An arginine set in a loop, directly ahead of a proline and two glycines, was the most distinctive feature of this binding site. It stood at the rim of a pocket lined largely with nonpolar side chains, with further arginines on the neighbouring strands. The target was a DUF1579 domain-containing protein from Sphingomonas, and the binder was a nanobody. Structures and binding outcomes alike were computed, and none was measured in an experiment.

Target sequence: MIRPTLRLALLPAALALAAAAHPPEIEQQLAFLAGDWTMAGKESQYRDNCTWFDDRSFIVCDTTDGRPGGHHSVAVLGWSKADGHFTYQQYDNSGRSRTERCYPNDRKGITCLGSLKTDEGFVETRSHIWPTPTGLGISQDRATNGGAFKEVGRVDYIRRR

Starting nanobody: EVQLVESGGGLVQAGGSLRLSCAASGFTIEYNAMTWYRQAPGKEREWVAAIDFGGKTTYADSVKGRFTISRDNSKNTVYLQMNSLKPEDTAVYYCNVFLRESIFLGFDYWGQGTQVTVSS

Folding the sequences together gives this model.
């Protein structure tokens, strides 16, 4: 039998050419997020403009609520080699920041894990985002003070024209 | 659970005053923009006033100089002081917050509303 290890030696060299040291599927796992989005039924108010940065290394999203005093934020979603998962990092115009850990989900999207401190206690969040035939599906579950997760909301995004 | 509960509405004669309150729970008002809206019968809901996290206030032209939005962070409560009331101010008044909870996910939360009726 010819030694498959000679082909494997070529494969290590090819694997060493993995650019930017990110996982081979990074573009596939995040590609569905790229776009200029709005919330179905509220197109005049909400915009999420998500673009690739640095030749598809990261996605950067600019979020706007167009109402007076409305929300505005910038977020980065990318792979963390040190942590072994995607991270979501956001800063907004109210002086808040947040970081979430994100993982691929079974709907060809991502699920991000976060937490909130409220006047009623500690809340854990799971935010699910997935591609749909018309855009994006987005839902969140919450668990308060270590309780059971319950879905608290669902929205649909469509591409801005 | 995020909740907003408005109170302080009622019947008042033109030229009178009312103070509306919005008690918030499930989040901290200090770090959020808080907004008052109103809806008159047969009309679309309209924006009235906002106060941002830095305390900057903005007002619709129709209420400037008559209405004042304020907040008390220790009570987690937002106020709308309404002076020199006119019959045109008759509406249900709603408190609102937009909370950006996670990636791509934000929700408007609304109170049940409080009726303000201004008689001529």
């Amino acid at each position: 039998m010819i030694r498959p290890t000679l082909r494997l030696a070529l494969l290590p060299a090819a694997l060493a050419l993995a650019a930017a040291a990110h996982p081979p599927e990074i573009e596939q796992q995040l590609a569905f997020l790229a776009g200029d989005w709005t919330m179905a039924g509220k197109e005049s108010q909400y915009r999420d403009n998500c673009t690739w940065f640095d030749d598809r290394s990261f996605i950067v999203c600019d979020t706007t609520d167009g109402r007076p005093g409305g929300h505005h934020s910038v977020a980065v979603l990318g792979w963390s080699k040190a942590d072994g998962h995607f991270t979501y990092q956001q800063y907004d115009n109210s002086g808040r920041s947040r970081t979430e850990r994100c993982y691929p989900n079974d709907r060809k999207g991502i699920t991000c894990l976060g937490s909130l401190k409220t006047d009623e206690g500690f809340v854990e969040t799971r935010s699910h985002i997935w591609p749909t035939p018309t855009g994006l599906g987005i839902s969140q579950d919450r668990a308060t003070n270590g309780g059971a997760f319950k879905e608290v909301g669902r929205v649909d995004y469509i591409r801005r024209r | 659970e995020v909740q907003l509960v408005e109170s302080g509405g009622g019947l008042v004669q033109a030229g009178g005053s009312l103070r509306l309150s919005c008690a918030a729970s499930g989040f901290t008002i200090e770090y959020n923009a808080m907004t008052w809206y109103r809806q008159a019968p047969g009309k679309e809901r309209e924006w009235v006033a906002a106060i941002d996290f830095g305390g900057k206030t903005t007002y619709a032209d129709s209420v400037k100089g008559r209405f004042t939005i304020s907040r008390d962070n220790s009570k987690n409560t937002v106020y709308l002081q309404m002076n020199s009331l006119k019959p045109e101010d008759t509406a249900v008044y709603y408190c609102n917050v937009f909370l950006r909870e996670s990636i791509f996910l934000g929700f408007d939360y609304w109170g049940q509303g409080t009726q303000v009726t201004v008689s001529s």

Residues were numbered sequentially along each chain, not by an antibody scheme. In the starting model, the long CDR3 carried most of the interface. Binder Phe104 filled the nonpolar pocket, Ile103 lay beside it, and Arg100, Glu101 and Asp108 paired with charged target residues. CDR1 and CDR2 met the outer loops. This design was the first running best.

The first mutant, F104M/D108N, changed two CDR3 positions. Phe104 had packed against target Leu33, Asp48, Cys50, Cys61, Ile129 and Ile138, while Asp108 had formed a salt bridge with Arg67 and a hydrogen bond to Tyr46. Taken together, the mutations appeared to disfavor binding strongly in the predictions, and the start was retained. No reliable pose was obtained, so the new contacts are unknown. Loss of the negative charge facing Arg67 may have contributed.

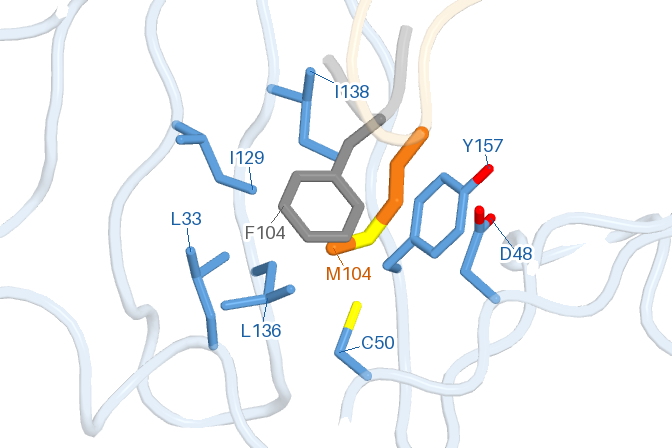
F104M in close-up, with the old side chain gray, the new one orange and target residues including Leu33, Asp48, Cys50 and Ile129 blue. The close-ups each come from a single predicted structure, whose polar contacts are dashed; the text goes by what most predictions agree on, which may be fewer bonds.

S102Q/I103W altered the neighbouring CDR3 residues. Ser102 had hydrogen-bonded to target Glu100 and Ser127, and Ile103 had packed on Tyr88 and Ile129. With both swapped in, the binder ended up a weaker one by prediction, and the running best stood. The model again gave no dependable placement. Trp is much bulkier than Ile, which may have been difficult to accommodate, although the Gln could equally have been responsible.

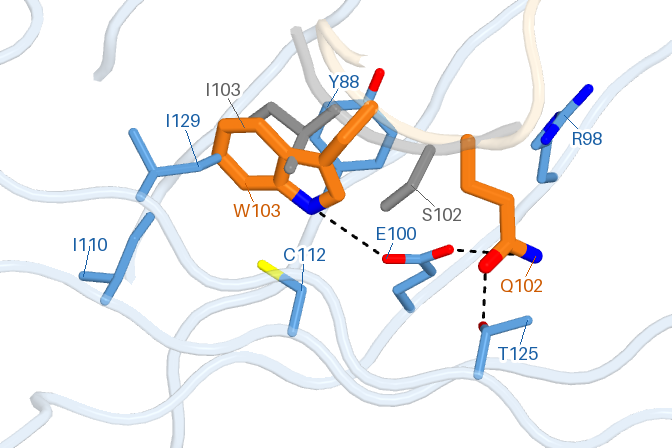
I103W and S102Q near target Tyr88, Glu100, Ile110 and Ile129.

A50M/S102N paired a CDR2 mutation with one in CDR3. Ala50 had made only slight contact with target Pro68, and Ser102 again supplied the hydrogen bonds to Glu100 and Ser127. With these mutations, the modelled association seemed to deteriorate, and the mutant was set aside. Its pose was too uncertain to read, so the contacts offer no explanation.

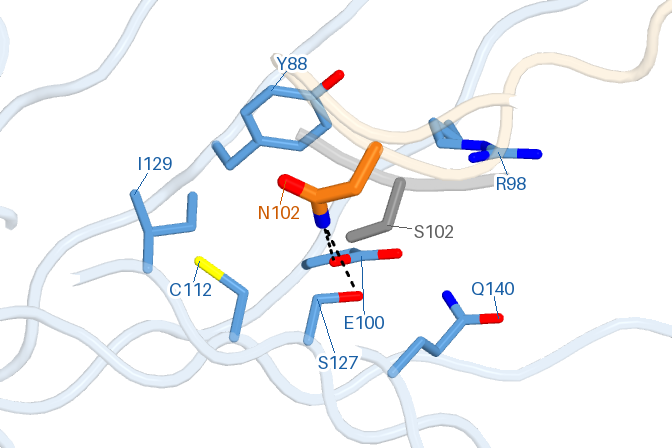
S102N near target Arg98, Glu100, Ser127 and Gln140.

G26A/T35H/I103F touched CDR1 twice and CDR3 once. Gly26 had made a backbone hydrogen bond to target Asp119, Thr35 had no steady contact, and Ile103 had packed on Tyr88 and Ile129. The combination appeared to favor binding in the predictions and became the running best. Ala26 kept its backbone bond, His35 packed on Arg67, and Phe103 reached Leu33, Leu77 and Ile110 as well as Tyr88 and Ile129. The larger nonpolar surface of Phe probably helped, though the three mutations were not separated.

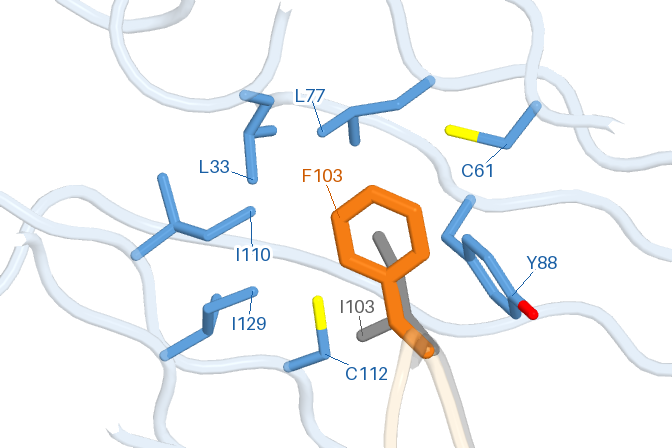
I103F among target Leu33, Cys61, Leu77, Tyr88 and Ile110.

F53W/F103Y exchanged one aromatic residue for another in CDR2 and CDR3. Phe53 had packed on target Asn93 and Ser94, and Phe103 had occupied the nonpolar surface just described. The binder was predicted to end up binding much like the running best, which was kept. Trp53 added a hydrogen bond to the backbone of Asn93; Tyr103 gave up Leu33 but gained Cys112. Retention of an aromatic ring at both positions may account for the small effect.

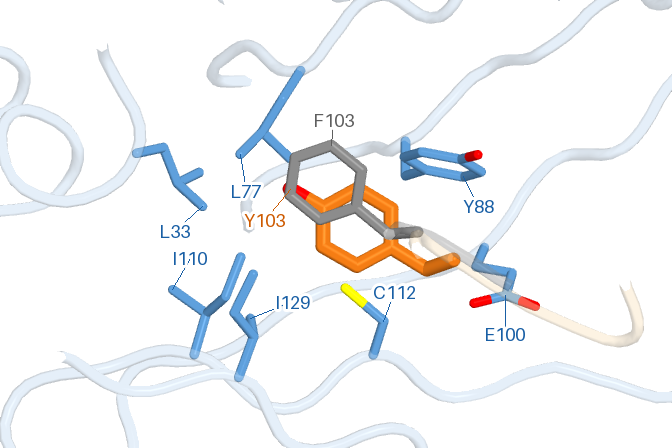
F103Y near target Leu33, Leu77, Tyr88, Ile110 and Cys112.

N96D/F104Y combined a mutation at the base of CDR3 with one in the pocket. Asn96 had hydrogen-bonded to target Arg67, and Phe104 had packed on residues including Leu33, Asp48, Cys50 and Ile138. With the pair, the predicted association seemed to hold, and the mutant was not carried forward. Asp96 formed a salt bridge with Arg67, whereas Tyr104 lost its contact with Asp48 and its backbone bond to Tyr157. These gains and losses may have offset each other.

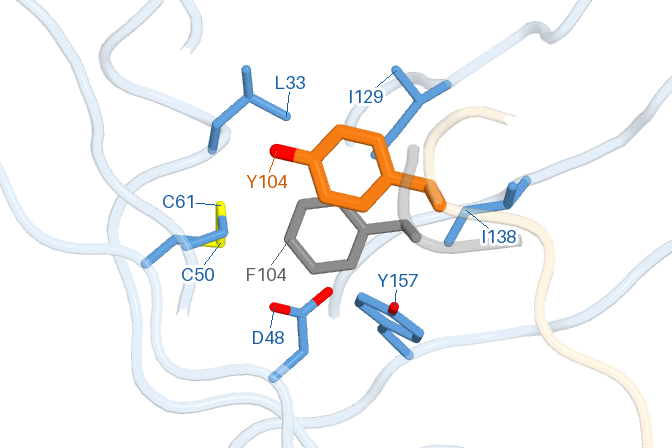
F104Y near target Leu33, Asp48, Cys50, Ile138 and Tyr157.

H35F/L105V changed CDR1 and CDR3. His35 had packed on target Arg67, and Leu105 on Ile138 and Gln140. Taken as a pair, the mutations appeared to favor binding by computation, and the mutant became the running best. Phe35 still covered Arg67, and Val105 added Ser127 to its earlier partners. Two backbone hydrogen bonds elsewhere in CDR3 were lost, so the contacts do not clearly explain the gain.

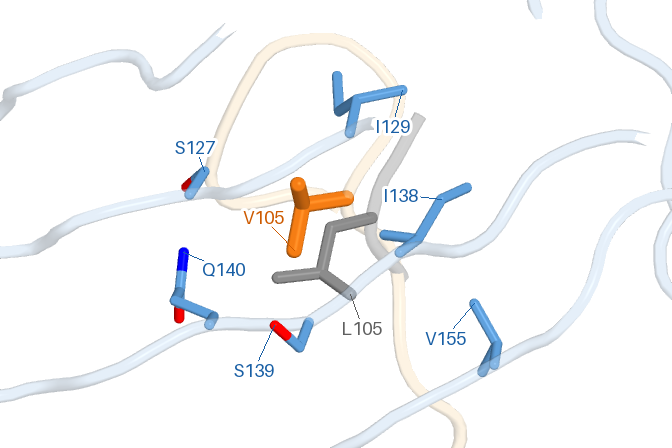
L105V near target Ser127, Ile138, Gln140 and Val155.

F107S/D108L fell at the far end of CDR3. Phe107 had packed on target Ser139, Gln140, Gly153, Arg154 and Val155; Asp108 had formed salt bridges with Lys42 and Arg67 and a hydrogen bond to Tyr46. The swap was predicted to leave a much weaker binder, and the running best was unchanged. No trustworthy pose emerged. The pair replaced a nonpolar ring with a small polar group and removed a negative charge facing two basic residues, either of which could have been costly.

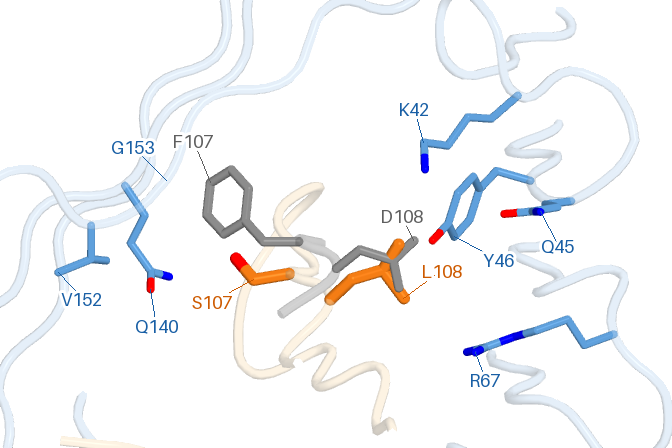
F107S and D108L near target Lys42, Tyr46, Arg67 and Gly153.

E101D/F104W returned to the centre of CDR3. Glu101 had formed a salt bridge with target Arg142 and a backbone hydrogen bond to Arg98, while Phe104 had filled the pocket around Leu33, Cys50 and Ile129. With both mutations, the modelled association seemed to improve, and the mutant was carried forward. Asp101 preserved both of its predecessor's contacts. Trp104 stayed in the pocket and gained a hydrogen bond to Asp48, a polar contact that may have helped.

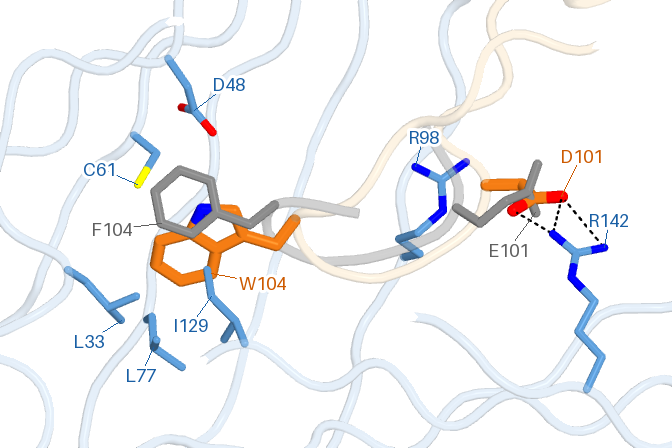
F104W and E101D near target Leu33, Asp48, Arg98 and Arg142.

F53E/S102Y/F103W spanned CDR2 and CDR3. Phe53 had packed on target Asn93 and Ser94, Ser102 had hydrogen-bonded to Ser127 and Gln140, and Phe103 had packed on Leu77, Tyr88, Ile110 and Cys112. The trio appeared to disfavor binding in the predictions and was dropped. Glu53 kept only Ser94, Tyr102 moved onto Leu116, and Trp103 was left with glancing contacts. The size of Trp may again have been a poor match for position 103, but the other two mutations could also have mattered.

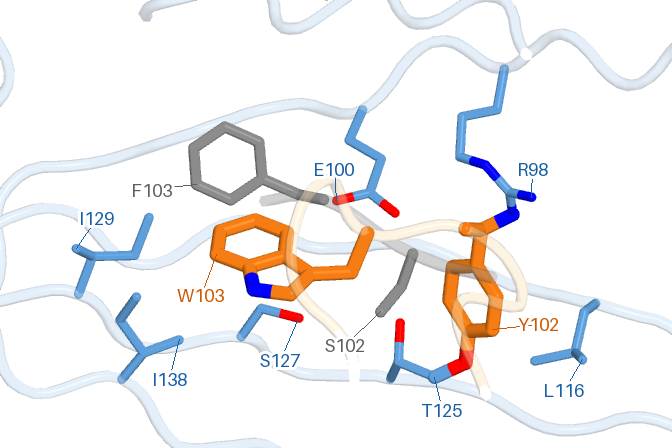
F103W and S102Y near target Arg98, Leu116, Ser127 and Ile129.

Y31L/D101S/Y109R altered CDR1 and two CDR3 positions. Tyr31 had packed on target Arg96 and made backbone hydrogen bonds to Ser94 and Arg96, Asp101 had held Arg142 in a salt bridge, and Tyr109 had only grazed Val152. The binder was predicted to end up weaker, leaving the running best in place. Leu31 still packed on Arg96 and Arg109 hydrogen-bonded to the backbone of Val152, but Ser101 kept only faint contacts. Ser carries no charge to pair with Arg142, a likely part of the loss.

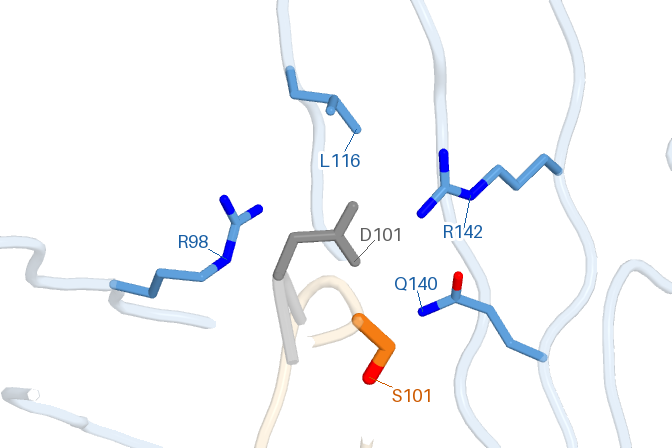
D101S near target Arg98, Leu116, Gln140 and Arg142.

F35H/F107L paired CDR1 with the end of CDR3. Phe35 had packed on target Arg67, and Phe107 on Gln140, Gly153, Arg154 and Val155. With these mutations, the predicted association seemed to hold, and the mutant was not adopted. His35 still covered Arg67, while Leu107 retained only Gly153. Leu is smaller than Phe but still nonpolar, which may be why the narrower contact was tolerated.

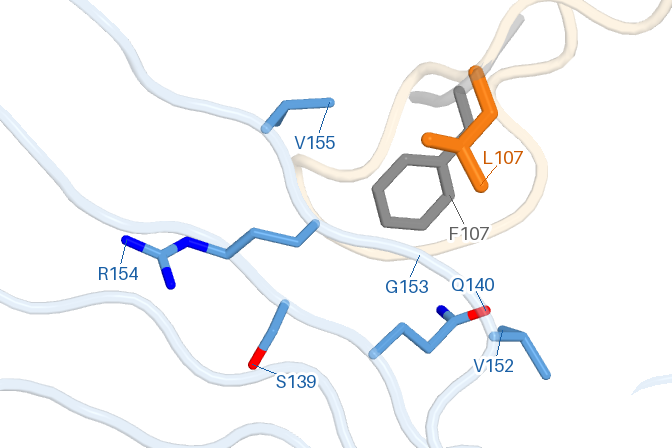
F107L near target Gln140, Val152, Gly153 and Val155.

R100N/S102Y changed two CDR3 residues. Arg100 had formed a salt bridge with target Asp48, hydrogen bonds to Tyr46 and Thr63, and packing on His71; Ser102 had hydrogen-bonded to Ser127 and Gln140. Taken together, the mutations appeared close to neutral for predicted binding, and the running best stayed. Asn100 held on to His71 alone, while Tyr102 packed on Glu100, Leu116 and Thr125. The added aromatic packing may have compensated for the lost charge pairing.

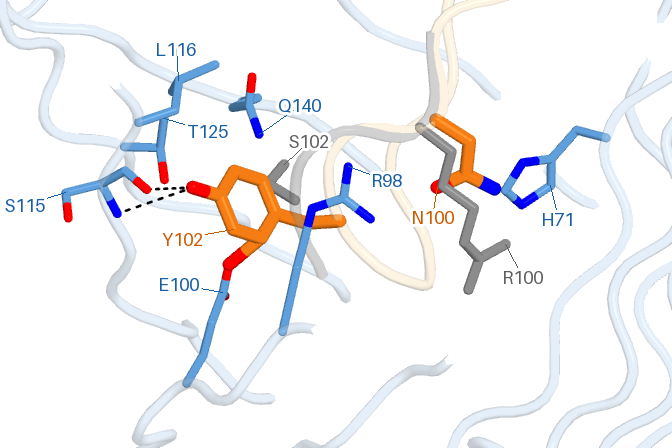
R100N and S102Y near target His71, Glu100, Leu116 and Thr125.

N32G/D52I/F53G/N96R spread across all three CDRs. Asn32 had hydrogen-bonded to target Arg96, Asp52 had packed on Gly69, Phe53 on Asn93 and Ser94, and Asn96 had hydrogen-bonded to Arg67. With all four swapped in, the binder was predicted to end up far weaker, and it was rejected. The pose could not be trusted. Binder Arg96 would have brought a positive charge towards target Arg67, a plausible source of repulsion among several possible causes.

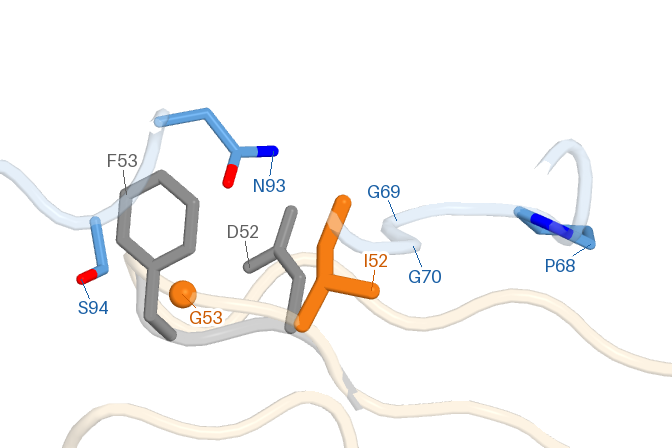
D52I and F53G near target Pro68, Gly69, Asn93 and Ser94, with the mutant laid onto the earlier design's pose.

Y31H/T58Y/S102G/F107L again covered all three CDRs. Tyr31 had packed on target Arg96, Thr58 on Pro68, and Phe107 on Gln140, Gly153, Arg154 and Val155; Ser102 had hydrogen-bonded to Ser127 and Gln140. With this set, the computed association seemed to improve, and the mutant became the running best. His31 stayed on Arg96, Tyr58 covered both Pro68 and Gly69, Leu107 packed on Val152 and Gly153, and Gly102 made little contact. The larger ring at position 58 may have helped, although several hydrogen bonds were lost and no mutation was isolated.

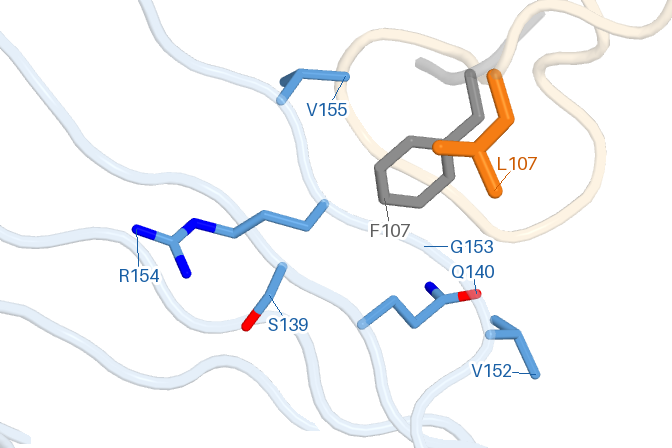
F107L near target Ser139, Val152, Gly153 and Arg154.

R100Q/W104L altered two CDR3 residues. In the running best, Arg100 had hydrogen-bonded to and packed on target His71, and Trp104 had packed on Tyr88, Ser127 and Ile129. The pair appeared to favor binding in the predictions and was carried forward. Gln100 preserved both contacts with His71. Leu104 packed on Ile129, Ile138 and Tyr157 and made a backbone hydrogen bond to Tyr157. A smaller nonpolar side chain may have suited the pocket in this context.

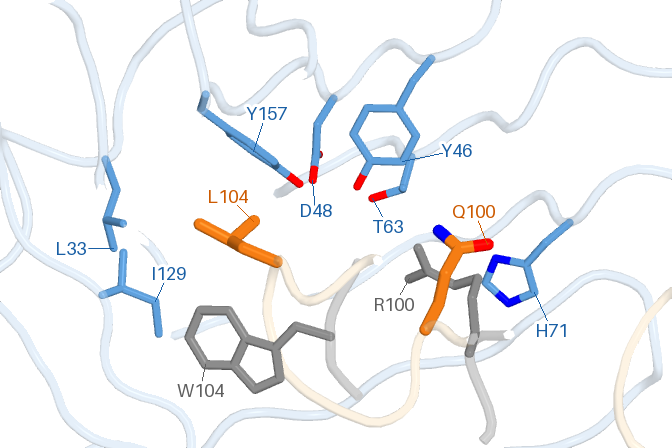
W104L and R100Q near target Leu33, Asp48, His71, Ile129 and Tyr157.

That mutant was the overall best, and it was predicted to be a far stronger binder than the start. It carried G26A, Y31H, T35F, T58Y, R100Q, E101D, S102G, I103F, F104L, L105V and F107L.

Final nanobody: EVQLVESGGGLVQAGGSLRLSCAASAFTIEHNAMFWYRQAPGKEREWVAAIDFGGKTYYADSVKGRFTISRDNSKNTVYLQMNSLKPEDTAVYYCNVFLQDGFLVGLDYWGQGTQVTVSS

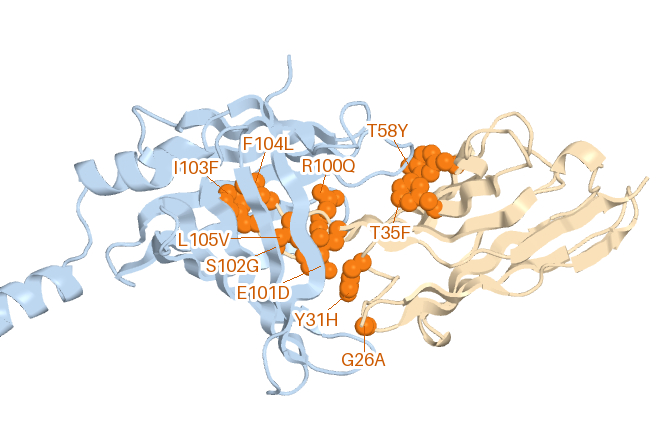
The whole final complex, with the target pale blue, the binder pale orange and the side chains that differ from the start shown as orange spheres.

The predictions favor a binder whose CDR3 fills the target's nonpolar pocket and whose edges answer its basic residues. Because every mutant combined mutations, these lessons describe trends, not isolated effects. Position 103 favored Phe, with Tyr about equal; Trp appeared in two weaker mutants. Position 104 accepted Phe, Tyr, Trp and Leu, so a nonpolar or aromatic side chain seems more important than one exact shape, and the failure with Met remains tied to D108N. An acid at 101 suited Arg142, and Asp108 suited Lys42 and Arg67; mutants lacking either acid fared worse. Position 107 tolerated Phe or Leu, whereas Ser appeared only in a failure. Position 100 did not require a positive charge, since Asn and Gln were both tolerated. Around the outer loops, aromatic residues at 35, 53 and 58 covered Arg67, Asn93 with Ser94, and Pro68 with Gly69. The main things to avoid were Trp at 103, loss of the acids at 101 and 108, and, more tentatively, a positive charge at binder position 96 facing target Arg67.